Client: My target is an antitoxin SocA-like Panacea domain-containing protein from Pseudomonadota, possibly just one domain of it.

Target sequence: MYDARAIANFFLDRAAEQGMTLTIMTLLKVLYFSHAWYLAKHNAPLVAQPFEAWRHGPVNRVVYDQFKEYGEREIDRRAHSFDPKLLKFVPTPYDFDEYTSDFLENIYDYYSKFHPFKLSHLTHEKGGPWDIVWSQAEKQAVPGMIIPNELISTWFKGKDALYWTDRERRMAT

Starting design, a 65-residue minibinder: MKRLKRLITKAYMENADDEEVNNVISLLSKKQYKQFKIFKKAAKKHFGDWPLYDVLYNFYFDVRQ

Modelled complex:
Amino acid sequence: MYDARAIANFFLDRAAEQGMTLTIMTLLKVLYFSHAWYLAKHNAPLVAQPFEAWRHGPVNRVVYDQFKEYGEREIDRRAHSFDPKLLKFVPTPYDFDEYTSDFLENIYDYYSKFHPFKLSHLTHEKGGPWDIVWSQAEKQAVPGMIIPNELISTWFKGKDALYWTDRERRMAT
Amino acid sequence: MKRLKRLITKAYMENADDEEVNNVISLLSKKQYKQFKIFKKAAKKHFGDWPLYDVLYNFYFDVRQ
Repeated sequence: MYDARAIANFFLDRAAEQGMTLTIMTLLKVLYFSHAWYLAKHNAPLVAQPFEAWRHGPVNRVVYDQFKEYGEREIDRRAHSFDPKLLKFVPTPYDFDEYTSDFLENIYDYYSKFHPFKLSHLTHEKGGPWDIVWSQAEKQAVPGMIIPNELISTWFKGKDALYWTDRERRMAT
Repeated sequence: MKRLKRLITKAYMENADDEEVNNVISLLSKKQYKQFKIFKKAAKKHFGDWPLYDVLYNFYFDVRQ
């Protein structure tokens, strides 16, 4: 498992390398899809912190709190974590092995092409992890309900891998 | 201690009010509480005001994990 802030900084750096910027909506959804496909493929969580069902789709609150002041603006900073040795917040470091880096790059390259509202809509698929939890949360008026990893894993295992076999998902029945 | 982690996580997920969060903070050891105060001051300086449940959760994750 990895810190959501480390993975967020990996994506922000990849966007910068491509001469692009990200909004918080795109960042949160790319992070969610990375976690979801990793669960489906490896039966293990990628992201250490949980995802919650919010109105516009799954949210990692730790990353949201880093960038919420941006609103809809493009992010020009990096996520920070506290270094207990330095007694201050520093940019959250990452050091992914080649496999994990390739996995994250493939997910980012596929999903970052979508408009933020499209990404949000993709997470709302009827019967999906977000839809189940959001529907119950709305009925109970309880915001920020956790989306269980088991629910995500089961749903995404029922789909073919989107970022390398997406035509199969769109073409298959 | 797994109990403390569960209580911190619960308070975070439920958007617990300051009274409930302070009850969980009271379970910190003397050493942990000193570290928490340092963290809280640094977080306020860097991010401004966070809800107390966010401060506690991020403290535990960054300092204790």

How does this design sit on the target?

Consultant: The structures and the effects on binding are all computed predictions, not measurements. In the model, three binder helices meet the target. Around the end of helix 1, Tyr12 and Asn15 hydrogen-bond to target Arg61, while Met13 rests against target Pro50 and Ile146. Helix 3 covers target Phe82 and Phe89, using Phe39, Ala42, Ala43, His46 and Phe47. Helix 4 runs past target Asp65 and Val62 and reaches target Arg5 and Phe82. This design is our reference until a mutant outranks it.

Client: What does Trp50Tyr do to the binder?

Consultant: It makes a poorer predicted binder. Trp50, in the loop before helix 4, only grazes target Asp65 and Gln66, yet with tyrosine the binder cannot be placed reliably. Such light contacts hardly explain the loss; perhaps the larger ring also supports the loop.

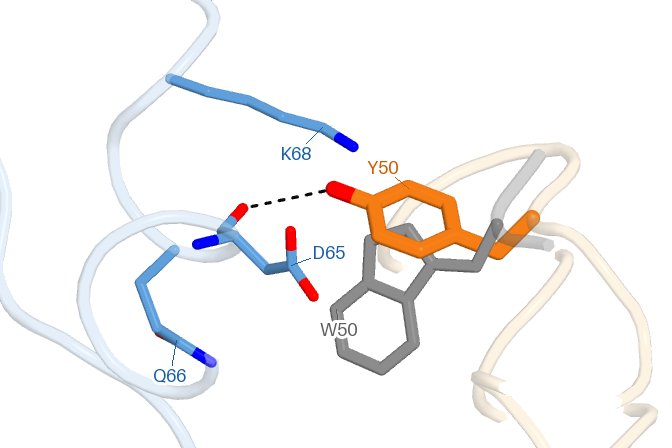
Trp50Tyr, with the old side chain in gray, the new one in orange, and target Asp65, Gln66 and Lys68 in blue. In every panel, a dashed line is a polar contact in that particular model; a bond that most other predictions lack is treated as absent in the text.

Client: And Asp62Ile, in helix 4?

Consultant: That substitution is predicted to be harmful. Binder Asp62 forms a salt bridge with target Arg5, hydrogen-bonds to the backbone of target Phe82 and lies against that residue. The mutant has no dependable binding position, plausibly because a hydrocarbon side chain can make neither polar interaction.

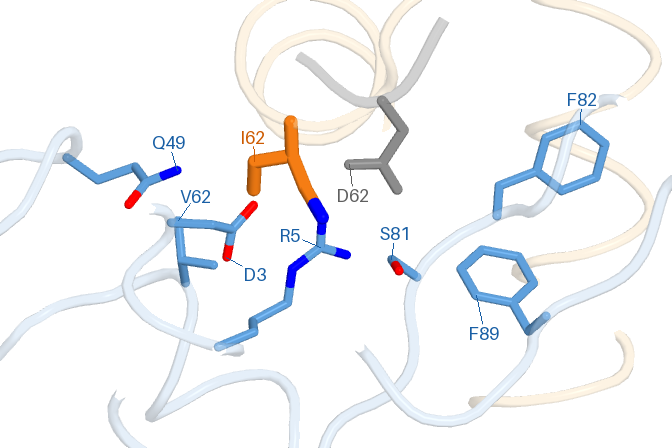
Asp62Ile among target residues including Asp3, Arg5 and Phe82.

Client: How does Phe39Val fare?

Consultant: It is about level by the score, so the reference stays. Valine at this helix 3 position touches target Phe82 and Phe89, as phenylalanine does. Elsewhere, hydrogen bonds appear from the binder's Met13 backbone to target Arg61 and from binder Asn58 to target Arg5. A smaller nonpolar group seems adequate, though those bonds may offset some loss.

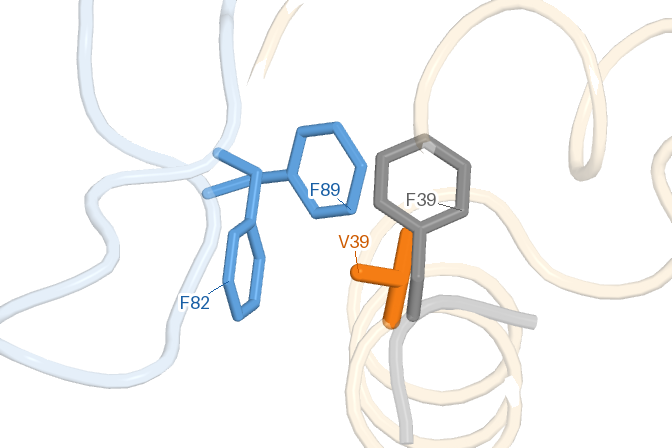
Phe39Val beside target Phe82 and Phe89.

Client: What about Met13Tyr, in helix 1?

Consultant: This mutant is a better predicted binder and becomes the reference. Tyrosine keeps methionine's contacts with target Pro50 and Ile146 and also reaches target Glu52, while binder Tyr12 gains contact with target Val62. A flat ring with a polar tip probably suits a nonpolar patch that has a charged edge.

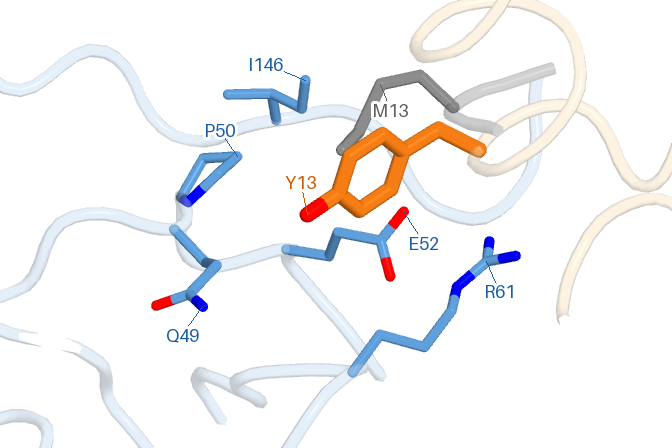
Met13Tyr with nearby target residues, including Pro50, Glu52 and Ile146.

Client: With Tyr13 in place, what comes of Phe61Arg?

Consultant: It is predicted to be harmless but no help, and is not kept. Binder Phe61, in helix 4, lies against target Asp3, Ala48 and Gln49. Arginine instead touches target Arg5, bringing two positive charges together, and binder Tyr12 loses its packing against target Val62. That this costs so little suggests the phenylalanine contributes little itself.

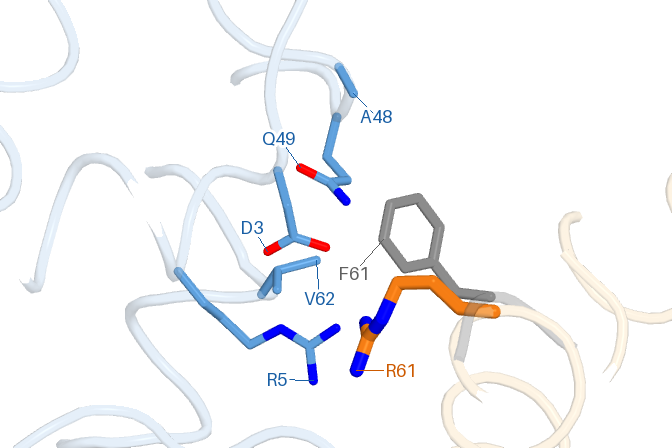
Binder Phe61Arg with target Asp3, Arg5, Ala48, Gln49 and Val62.

Client: How does Ala42Ser compare?

Consultant: It is inferior by the score. Both residues sit against target Phe82 and Phe89 from helix 3, so the contacts alone give no reason. A likely one is that serine's hydroxyl gives up water between the aromatic rings without gaining a good hydrogen-bond partner.

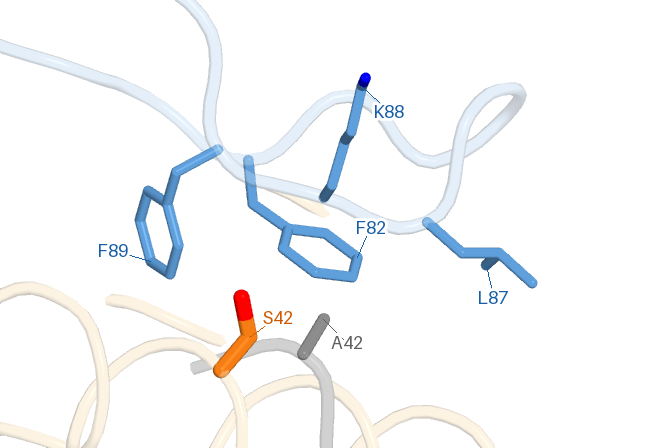
Ala42Ser with target Phe82, Leu87, Lys88 and Phe89.

Client: What happens with Asp62Tyr?

Consultant: The result is a far poorer predicted binder. In the reference, the aspartate nestles against target Ser81 and Phe82 while pairing with target Arg5. With tyrosine, no convincing complex emerges. I infer that the ring is too bulky for this spot, besides lacking the charge.

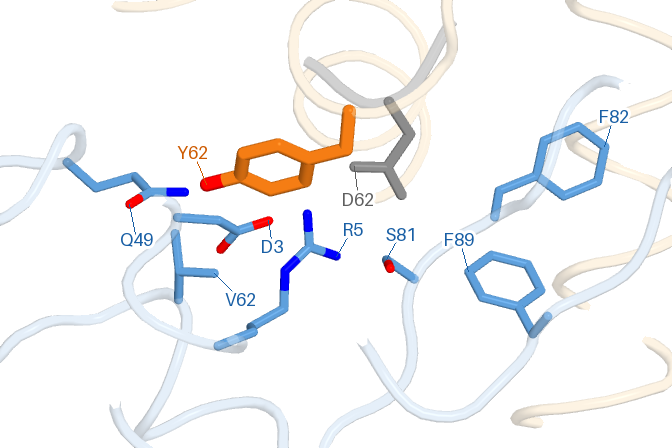
Asp62Tyr laid onto the earlier design's pose, near target residues including Arg5, Ser81 and Phe82.

Client: And Ile38Trp, in helix 3?

Consultant: By the score, it is inferior to the reference. Ile38 only brushes target Phe82 and Leu87, and the mutant's placement is uncertain. A light contact need not mean spare room: tryptophan may crowd the interface edge or the binder's own helices.

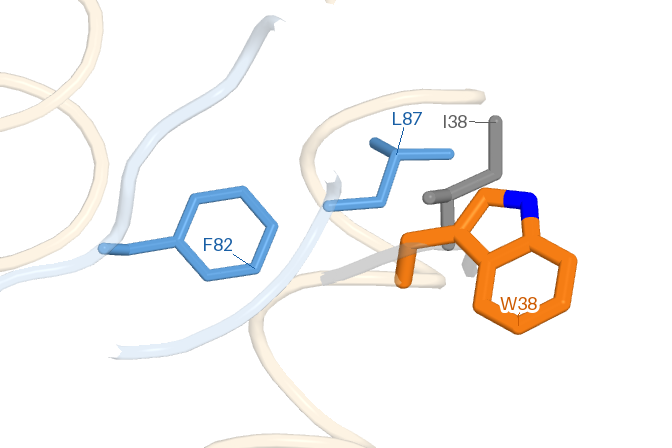
Ile38Trp next to target Phe82 and Leu87.

Client: What does Asp62His do?

Consultant: It is predicted to be very harmful, and leaves the binder without a trustworthy position on the target. Histidine can form hydrogen bonds, but it has a different shape and no negative charge for target Arg5. Polarity alone appears not to replace aspartate.

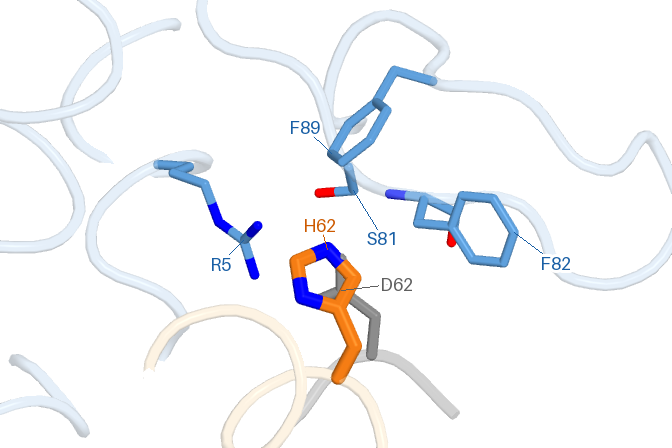
Asp62His with target Arg5, Ser81, Phe82 and Phe89.

Client: How about Tyr57Asn, in helix 4?

Consultant: That gives a poorer predicted binder. Tyrosine lightly touches target Gln49 and Val62, whereas the shorter asparagine makes no lasting contact. Other binder contacts shift too. Tyr12 trades its backbone hydrogen bond to target Arg61 for another bond to that residue and stops packing against target Val62, Tyr13 exchanges target Pro50 for Met145, and Trp50 settles against target Asp65. The ring at 57 may therefore help seat its neighbours.

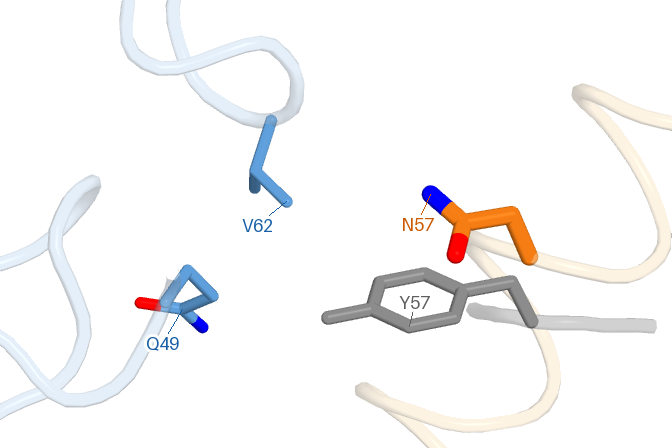
Tyr57Asn near target Gln49 and Val62.

Client: What is the verdict on Phe39Tyr?

Consultant: The substitution is predicted to be harmful. The ring still meets target Phe82 and Phe89, so no lost contact accounts for it. Since valine is tolerated here, the trouble probably lies in the added hydroxyl, which brings length and polarity into a greasy cluster.

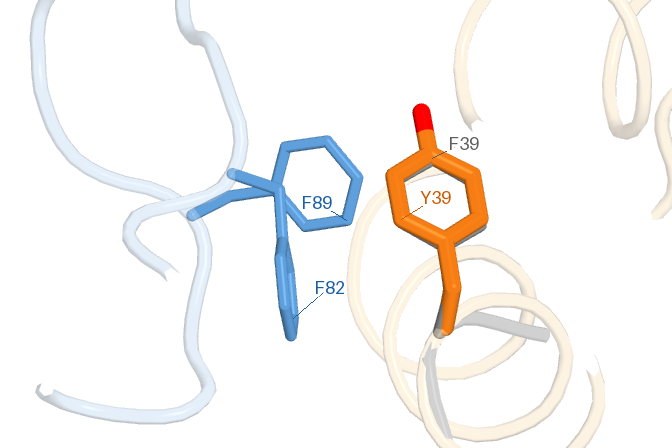
Phe39Tyr alongside target Phe82 and Phe89.

Client: And Ala16Phe, in the loop after helix 1?

Consultant: This mutant is far inferior by the score. Ala16 has no consistent contact with the target, yet with phenylalanine the modelled complex becomes unreliable. The contacts do not explain this, though a large ring might distort the loop that carries binder Asn15.

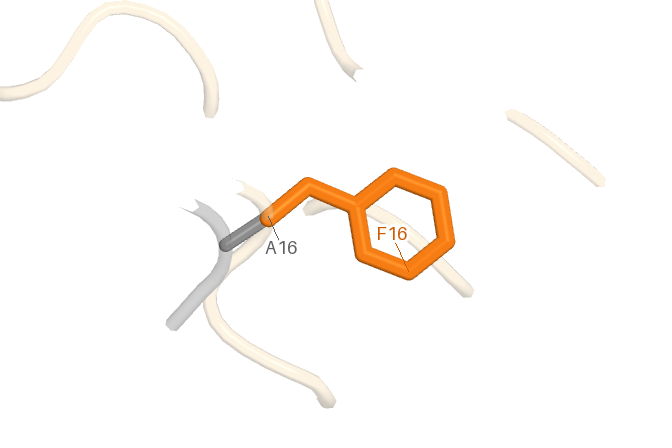
Ala16Phe, with no target residue close enough to be drawn.

Client: Where does Phe61Leu rank?

Consultant: It is a far better predicted binder, so the reference now carries Met13Tyr/Phe61Leu. The side chain leaves target Asp3, Ala48 and Gln49 and rests on target Val62, while binder Tyr12 loses its own packing there. Leucine seems to exchange a largely polar setting for a snug aliphatic partner, which neither phenylalanine nor arginine engages from this position.

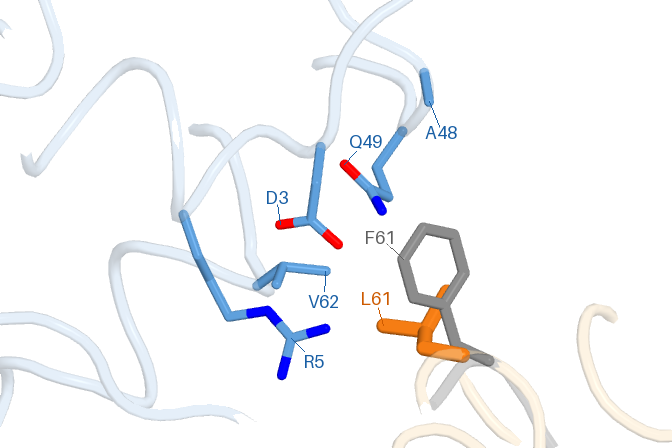
Binder Phe61Leu amid target Asp3, Arg5, Ala48, Gln49 and Val62.

Client: On that reference, what does Asp62Val do?

Consultant: Predicted binding is far poorer. Binder Asp62 still holds target Arg5 and the backbone of target Phe82 in the reference, and with valine no clear binding arrangement is found. Valine is small, so bulk cannot be the whole story. The loss shared by isoleucine, tyrosine, histidine and valine is the carboxylate, which makes it the likely cause.

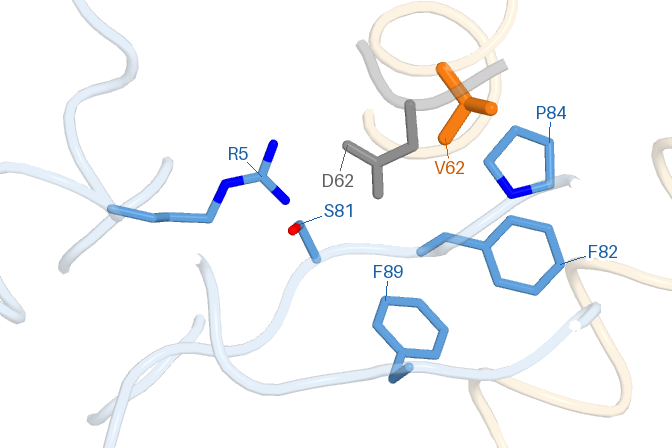
Binder Asp62Val with target Arg5, Ser81, Phe82, Pro84 and Phe89.

Client: What about Asp54Thr, in helix 4?

Consultant: It is predicted to be helpful, and joins the reference. Binder Asp54 puts a negative charge close to target Asp65. Threonine instead touches that aspartate and hydrogen-bonds to it. Binder Trp50 also gains a hydrogen bond to the backbone of target Asp65, and binder Tyr12 to the backbone of target Arg61 and Val62. Replacing a repelling charge with a hydrogen-bond donor probably lets the surfaces settle together.

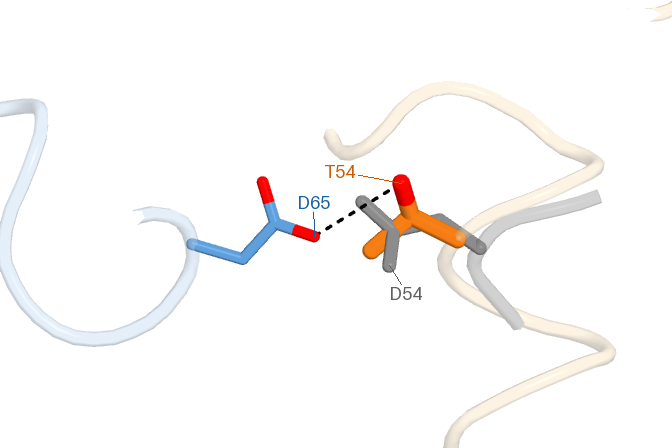
Asp54Thr opposite target Asp65.

Client: And Ala43Val, in helix 3?

Consultant: The score is essentially unchanged, so alanine stays. Either residue contacts target Phe89, but with valine, binder Trp50 and Thr54 lose their hydrogen bonds to target Asp65. The extra bulk appears to fit without bringing a net benefit.

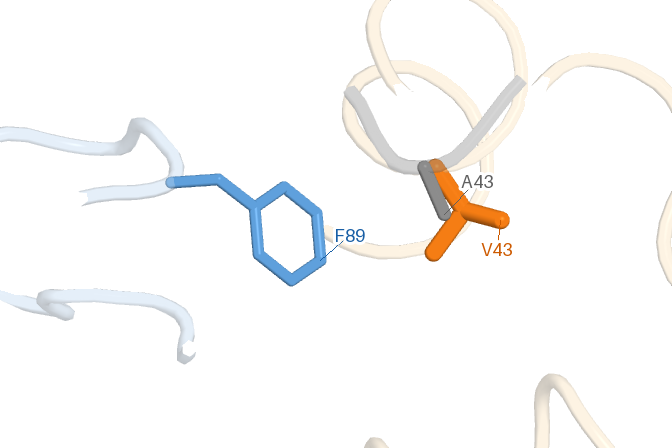
Ala43Val beside target Phe89.

Client: Which design comes out best overall?

Consultant: The one carrying Met13Tyr/Asp54Thr/Phe61Leu. It is a far better predicted binder than the start, and its interface is modelled with confidence.

Its sequence: MKRLKRLITKAYYENADDEEVNNVISLLSKKQYKQFKIFKKAAKKHFGDWPLYTVLYNFYLDVRQ

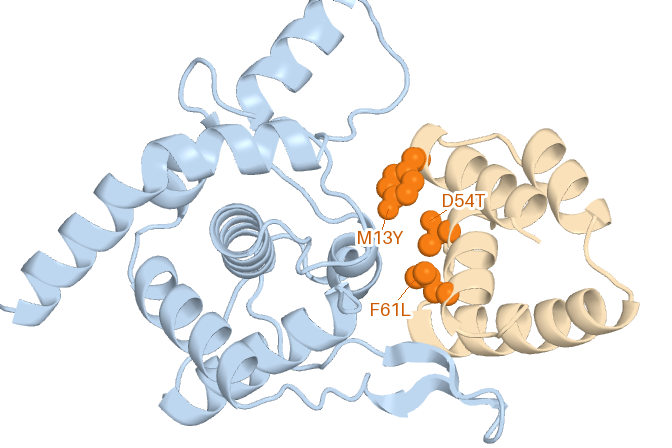
The whole final complex, with the target in pale blue, the binder in pale orange, and side chains that differ from the start as orange spheres.

Client: So what does this target want from a binder?

Consultant: The predictions favor aspartate at binder position 62, where it pairs with target Arg5 and bonds to the backbone of target Phe82. Beside it they favor leucine at 61 against target Val62, which binder Tyr57 also touches. Facing target Asp65, they prefer a neutral hydrogen-bond donor, threonine at 54, with binder Trp50 nearby. At the end of helix 1, tyrosine at 13 covers target Pro50, Glu52 and Ile146, while binder Tyr12 and Asn15 hold target Arg61.

Target Phe82 and Phe89 are best met by a largely nonpolar face on helix 3: phenylalanine or valine at 39, alanine at 42, and alanine or valine at 43. Binder His46, Phe47 and Val63 complete that patch in the model, although no mutant tests them.

The predictions argue against hydroxyls at binder positions 39 and 42, a negative charge at 54, and losing the carboxylate at 62. They also discourage large rings at 16 and 38 and smaller side chains at 50 and 57, even where the original residue seems to have little to do with the target.